# Substitutions in an antibody Fv against an ABM domain-containing protein

The target is an ABM domain-containing protein: MYTATFTFMPGEFDEAFYALDESIAQLTRAMPGYLGEESWTNASTGLVSNVYYWESMEALQALMKHPAHLDAKRQQARWLKGYQVVIAQVVSSYGDGGIEHPLAPRALANRGD

The starting Fv, with heavy (HC) and light (LC) chains each numbered sequentially: VH: EVQLVESGAEVKKPGSSVKVSCKASGDTFSKDAISWVRQAPGQGLEWMGGIRIVGDNKNYAQKFQGRVTITADESTSTAYMELSSLRSEDTAVYYCARIFLPEVVRWGKGLALDVWGQGTTVTVSS VL: QSALTQPASVSGSLGQSVTISCTGSSSDIGRHNSVSWYQQHPGKAPNLMIYDSNRASGVSNRFSGSKSGNTASLTISGLQAEDEADYYCSSIRINFYIVFGGGTKLTVL

Predicted structure:
């Protein structure tokens, strides 16, 4: 399993931003190997951190190379003051079920990895 | 527990300005956002603008842009709203209200105007 | 003209349920907007009832909120006389820009 973490500082969001964001979200939810996402913001700074969960690197790469995603990436300077992306392999995932989480059904501890 | 206490009622003439204060009790003021919402007699709620205290970030409704100034004084835990060039249509109750901002929150979730002032009646009469 | 559309009025009998709708654009009601509901009795300040799908502290479990697409809904079950009030929906963007619905007058018959 892989994570893609997209951390950014929002600029000015307009109707075009919200339409494109919804389009990419719909595309992503329909892609094989997408496991879910979580999105957080630091209320004091306004930083947003989106964490996306993928079954495989191949599945993640299919989104990254998709024409609609590439088009959205070309336009991000219109709306973002800055960003950082981190892609990581999941070594372990576990929890007590006390929170809802995209990986809760897929705990790696049961795999003995 | 947080409370918001606004300044007293005001009677103003057309063309003048009004400055309403909103004093927060409690120790979270610097981490919150304060909004100003007005309600004309028999009308609905109308957002005027707000301020995120940290970073002194302000945002105003387009209708009030150029007439409204929102400020905050962290040392007194007080927010201010000043409305200039008053006209009879500005006769309303003016509320301050708080958005509680935890250190980290899920994007697009958990934000609301959770604490409201008692309202300040501003009457603009010719 | 409010950016959020609510019915001007709704009514229901004691003990019944009512639902108040709130519809907006994707920029006002979407995946990145907090939606909240306020109750206002005559001569009083508004009171937070619901934020997203959660009840504010001290709010009866007769009140519930939901959102689907660009429409948020407030449902009040087991209507009581004190529920007669004006109800406003609101959305909050990340930059704390706020819009209100036009308000809905609830009459309890």
């Amino acid at each position: 399993m892989y994570t893609a973490t997209f951390t950014f500082m929002p600029g000015e969001f307009d109707e075009a931003f919200y339409a494109l964001d919804e389009s990419i979200a719909q595309l992503t939810r329909a892609m094989p190997g997408y496991l879910g996402e979580e999105s957080w913001t630091n209320a004091s700074t306004g930083l947003v951190s989106n964490v996306y969960y993928w079954e495989s690197m191949e599945a993640l790469q299919a989104l990254m190379k998709h024409p609609a995603h590439l088009d959205a990436k070309r336009q991000q300077a219109r709306w973002l003051k800055g960003y950082q992306v981190v892609i990581a392999q999941v070594v372990s995932s576990y929890g007590d079920g006390g929170i809802e989480h995209p990986l809760a059904p897929r705990a790696l501890a049961n795999r003995g990895d | 527990e947080v409370q918001l206490v606004e300044s007293g009622a005001e009677v103003k003439k057309p063309g003048s300005s009004v400055k309403v204060s909103c004093k927060a009790s409690g120790d979270t003021f610097s981490k919150d956002a304060i909004s100003w919402v007005r309600q004309a007699p028999g009308q609905g709620l109308e957002w005027m603008g707000g301020i995120r205290i940290v970073g002194d970030n302000k945002n105003y409704a387009q209708k009030f842009q150029g007439r409204v100034t929102i400020t905050a004084d962290e040392s007194t835990s007080t927010a201010y709203m000043e409305l200039s060039s008053l006209r009879s249509e500005d006769t309303a109750v003016y509320y301050c209200a708080r958005i509680f901002l935890p250190e980290v929150v899920r994007w697009g979730k958990g934000l609301a105007l959770d604490v409201w002032g008692q309202g300040t009646t501003v009457t603009v009469s010719s | 003209q409010s950016a959020l559309t609510q019915p001007a009025s709704v009514s229901g009998s004691l003990g019944q349920s009512v639902t108040i709708s709130c519809t907006g654009s994707s920029s006002d009601i979407g995946r990145h907007n907090s939606v909240s509901w306020y109750q206002q009795h005559p001569g009083k300040a508004p009171n937070l009832m619901i934020y997203d799908s959660n009840r504010a502290s001290g709010v009866s479990n007769r009140f519930s909120g939901s959102k689907s697409g660009n429409t948020a809904s407030l449902t009040i079950s087991g209507l009581q006389a004190e529920d007669e009030a004006d109800y406003y929906c609101s959305s909050i963007r990340i930059n704390f820009y706020i819009v209100f619905g036009g308000g809905t007058k609830l009459t309890v018959l």

All structures and binding outcomes here are computed predictions, not measurements.

## HC CDR3, HC CDR2 and LC CDR1

Problem 1. What does HC L101S/V105Y with LC S26R do to the starting design?

Solution. Predicted affinity is higher, and all three substitutions carry forward. The starting Fv cannot be placed reliably on the target. Now HC Tyr105 lies against target Thr41 and pairs with its backbone, while HC Ser101 grazes target Ala43. LC Arg26 forms a salt bridge with target Glu22, despite the target's like-charged Arg29 nearby. No substitution can be credited alone.

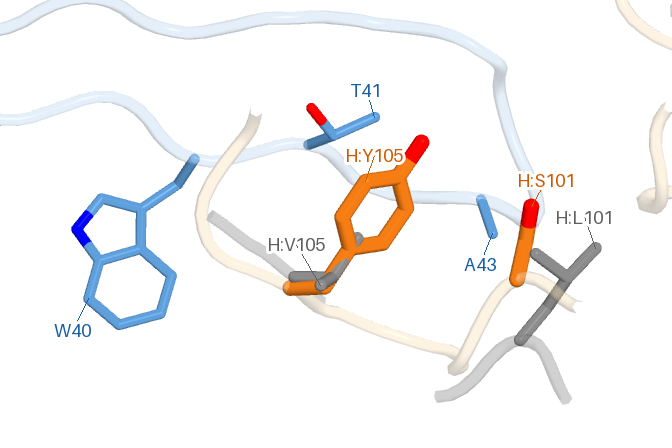
HC L101S/V105Y near target Trp40, Thr41 and Ala43, with old side chains gray, new ones orange and target residues blue. Throughout, dashed lines are the polar contacts of just the one model drawn; the text counts only contacts that most of the models share.

Problem 2. How does HC N57R affect the best design so far?

Solution. It is predicted to be neutral and is not kept. HC Asn57 only brushes target Pro10 and Lys81, so there is probably little to lose, and arginine finds no lasting partner. Contacts appear between HC Trp107 and target Asn50 and between LC Ser27 and target Glu15, without net benefit.

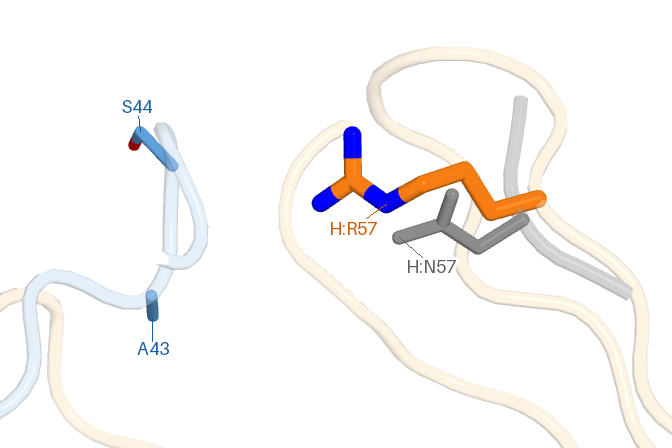
HC N57R near target Ala43 and Ser44, with the old binder overlaid on the new pose.

Problem 3. What follows from HC G108Y?

Solution. The design is predicted to bind more weakly and is dropped. HC Gly108 has no steady target contact, yet with tyrosine the complex cannot be modelled reliably. The loop may need glycine's small size or backbone freedom.

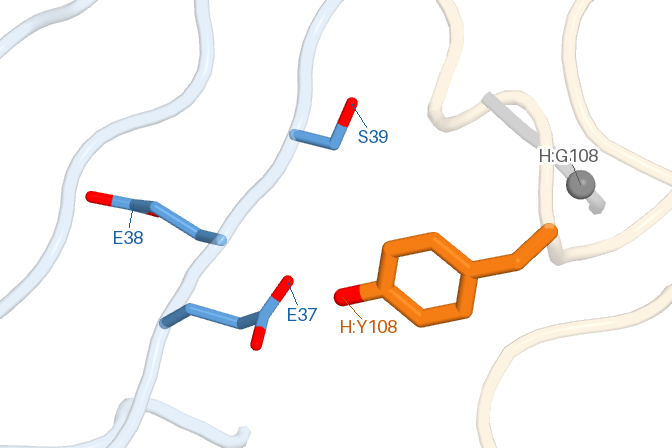
HC G108Y near target Glu37, Glu38 and Ser39.

Problem 4. What is the effect of LC I29M?

Solution. Predicted affinity is essentially unchanged, and isoleucine stays. Neither side chain holds a target contact. Nearby, LC Arg26 loses its salt bridge to target Glu22, perhaps offset as LC Ser27 hydrogen-bonds to target Glu15 and HC Trp107 meets target Asn50.

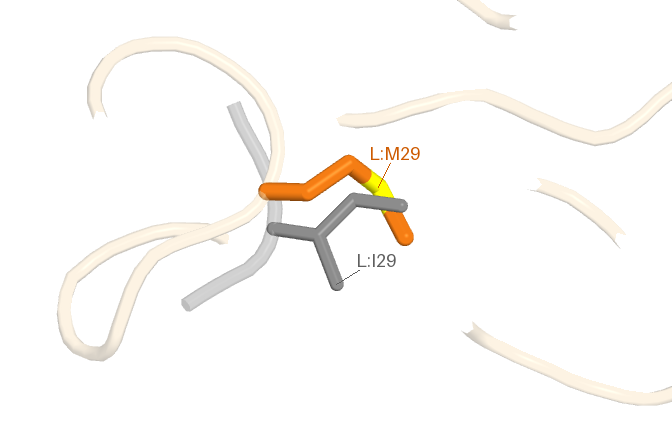
LC I29M, with the old binder overlaid on the new pose.

## The target's Ser39 strand and neighboring loops

Problem 5. What happens with HC W107T?

Solution. This design is predicted to bind much more tightly and becomes the best design so far. Tryptophan rests against target Phe8 and Val48. Threonine gives that up but keeps the backbone pairing with target Ser39, adding hydrogen bonds to the target's Ser39 and Thr41 side chains and Trp40 and Thr41 backbone. HC Val104 also settles against target Asn42. A small hydroxyl-bearing residue appears to suit this polar strand better than a bulky ring.

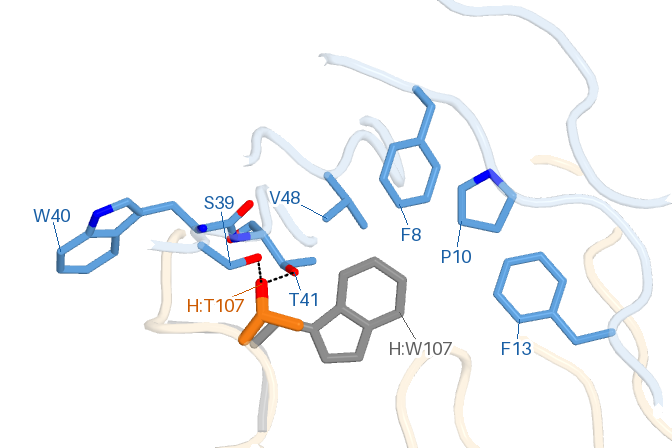
HC W107T among target Phe8, Ser39, Trp40, Thr41 and Val48.

Problem 6. How does HC Y105N fare?

Solution. It is computed to be unfavorable, so tyrosine stays. Asparagine preserves the backbone pairing with target Thr41 but loses the packing against it, and LC Arg31 loses contact with target Ala25. The ring probably supplies surface that a short amide cannot.

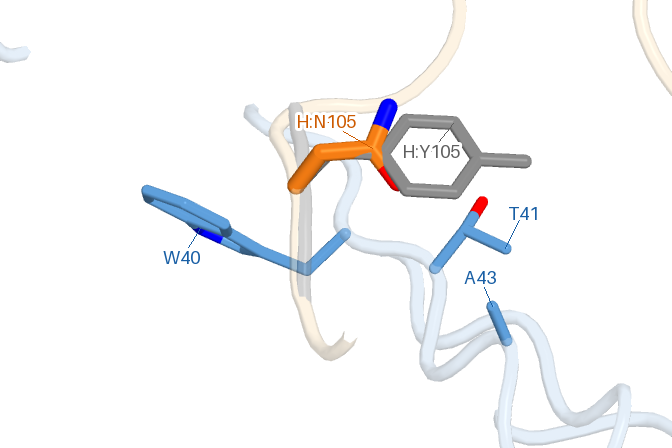
HC Y105N near target Trp40, Thr41 and Ala43.

Problem 7. What does HC P102E/Y105A/T107L do?

Solution. Predicted affinity is far lower, and the design is discarded. HC Leu107 touches target Ser39, Thr41 and Val48 but lacks threonine's hydrogen-bonding hydroxyl. HC Ala105 loses the ring's packing on target Thr41, and HC Glu102, like proline, only grazes target Ala43. Backbone pairing survives, suggesting that it is insufficient by itself, though the loss cannot be assigned to one substitution.

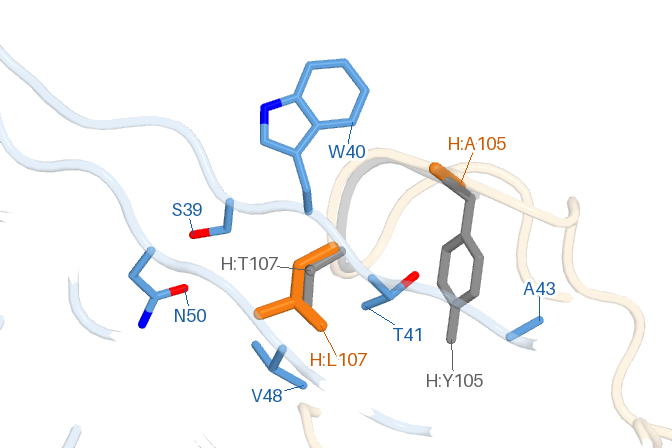
HC Y105A/T107L near target Ser39, Thr41, Ala43 and Val48.

Problem 8. What results from HC N59L/R106H with LC N95F?

Solution. The combination is predicted to be strongly deleterious and is dropped. Beforehand, HC Asn59 hydrogen-bonds to the backbone of target Phe13, and HC Arg106 lies against target Trp40. LC Asn95 nestles against target Pro10 and Phe13 and bonds to the backbone of target Gly11. Afterward, no dependable binding arrangement emerges. Replacing amides with hydrophobic side chains may contribute, but the effects are not separated.

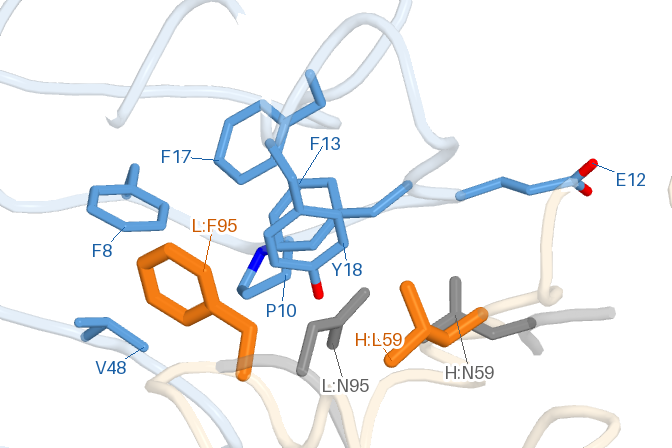
HC N59L and LC N95F near target Pro10, Glu12, Phe13 and Tyr18.

Problem 9. What does the reversion HC S101L do?

Solution. It is computed to be neutral, and serine is retained. Leucine makes fuller contact with target Ala43, while HC Val104 loses its contact with target Asn42. Serine here therefore seems dispensable, at least in this background.

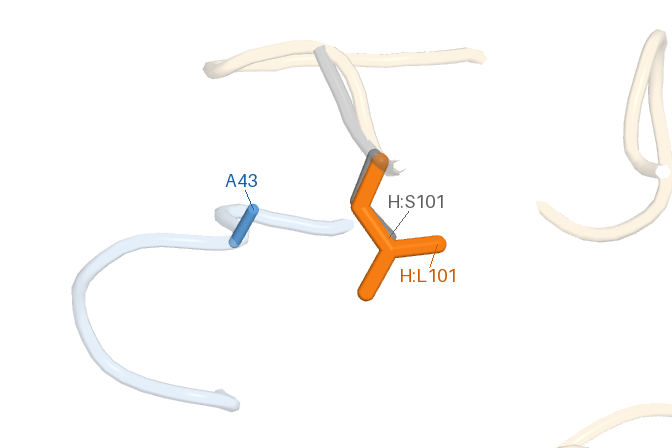
HC S101L beside target Ala43.

Problem 10. What comes of HC E103D?

Solution. The substitution is computed to be favorable and carries forward. Aspartate keeps the backbone pairing with target Ala43 but loses glutamate's hydrogen bond to target Ser44. The local contacts do not explain the gain, which may come from a new salt bridge between HC Asp56 and target Lys81.

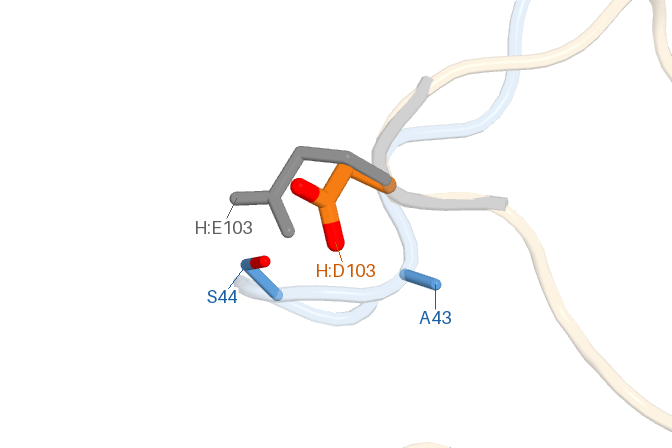
HC E103D beside target Ala43 and Ser44.

## HC CDR2 and the CDR1 loops

Problem 11. With HC Asp103 and Thr107 in place, how does HC N57R fare?

Solution. Predicted affinity is lower, so asparagine stays. Where asparagine skims target Pro10 and Gly11, arginine hydrogen-bonds to the backbone of target Ala43. Meanwhile HC Lys31, Val54 and Gly55 lose their respective contacts with target Ala43, Thr45 and Lys81. These flanking losses probably outweigh the new bond.

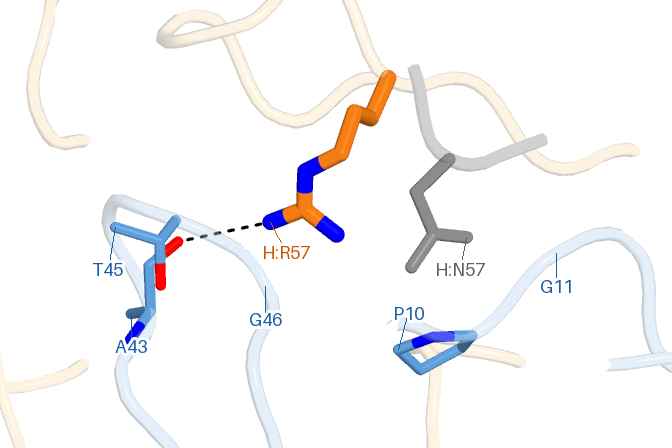
HC N57R near target Pro10, Gly11, Ala43 and Thr45.

Problem 12. What does LC I29M do in this same background?

Solution. The design is predicted to bind far more weakly and is rejected. Neither residue holds a target contact, but the Fv shifts. LC Ser27 gains contacts with target Glu15 and Tyr18, while those flanking contacts of HC Lys31, Val54 and Gly55 disappear. Isoleucine may help shape its loop, with an importance that depends on the rest of the design, since this substitution is predicted to be neutral in Problem 4.

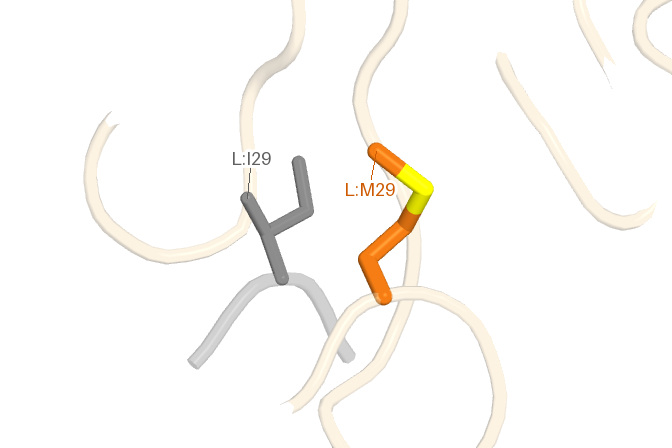
Close-up of LC I29M.

Problem 13. How does HC R52L with LC R26S/I29M compare?

Solution. It is computed to be strongly unfavorable and is not kept. LC Ser26 cannot reproduce arginine's salt bridge with target Glu22 and scarcely reaches it. HC position 52 remains marginal at target Ala43, LC Met29 has no steady partner, and the same flanking HC contacts vanish. Because LC I29M alone causes a large predicted loss, the salt bridge's share is uncertain.

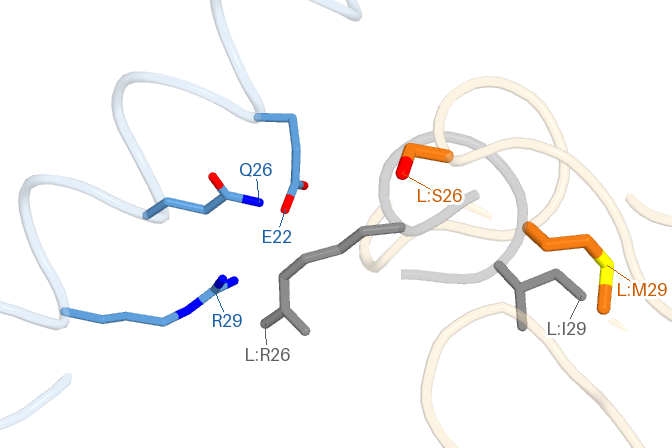
LC R26S/I29M with target Glu22, Gln26 and Arg29.

Problem 14. What happens with HC D32Y/S101L and LC S27T?

Solution. Together they are predicted to be deleterious and are set aside. LC Thr27 leans on target Tyr18, whereas serine lies against target Glu22. HC position 32 has no steady contact either way, and HC position 101 still only grazes target Ala43. The flanking HC contacts are again lost, a possible cause that cannot be traced to one substitution.

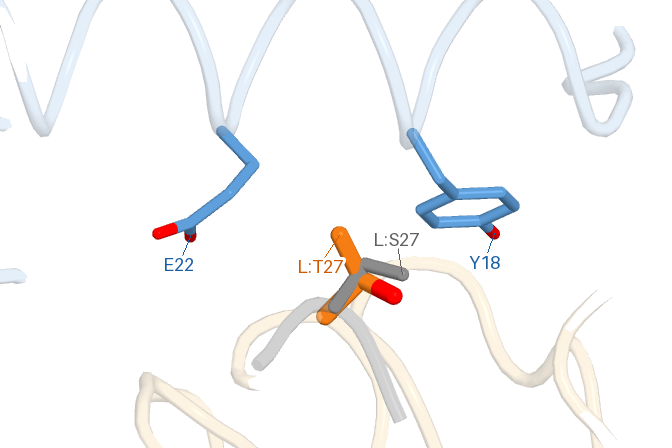
LC S27T near target Tyr18 and Glu22.

## The whole interface

The best design overall carries HC L101S/E103D/V105Y/W107T and LC S26R. Its predicted affinity is far higher than the starting design's, and its interface is modelled with moderate confidence.

Its sequence: VH: EVQLVESGAEVKKPGSSVKVSCKASGDTFSKDAISWVRQAPGQGLEWMGGIRIVGDNKNYAQKFQGRVTITADESTSTAYMELSSLRSEDTAVYYCARIFSPDVYRTGKGLALDVWGQGTTVTVSS VL: QSALTQPASVSGSLGQSVTISCTGSRSDIGRHNSVSWYQQHPGKAPNLMIYDSNRASGVSNRFSGSKSGNTASLTISGLQAEDEADYYCSSIRINFYIVFGGGTKLTVL

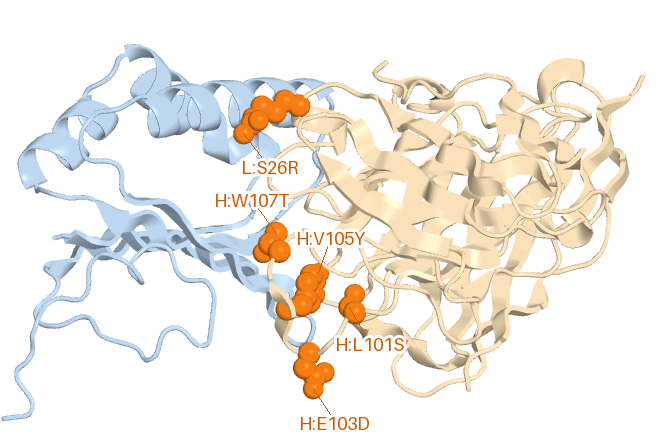
The final complex, with the target pale blue, the binder pale orange and side chains that differ from the start as orange spheres.

The predictions favor an HC CDR3 whose positions 103, 105 and 107 pair with the backbone of target Ala43, Thr41 and Ser39. Among the residues tried, they prefer the shorter acid aspartate at 103, aromatic tyrosine at 105 and, above all, small, hydrogen-bonding threonine at 107. HC position 101 accepts serine or leucine.

Around this core, the favored design offers the amides of HC Asn59 and LC Asn95 to the target's backbone at Phe13 and Gly11. It also matches charges: LC Arg26, Arg31 and Arg93 meet target Glu22, Glu37 and Glu15, and HC Asp56 meets target Lys81, although none of these binder residues is tested alone.

The predictions argue against bulky hydrophobic residues at HC 107, tyrosine at HC 108, arginine at HC 57 and methionine at LC 29, and they favor preserving the flanking contacts of HC Lys31, Val54 and Gly55.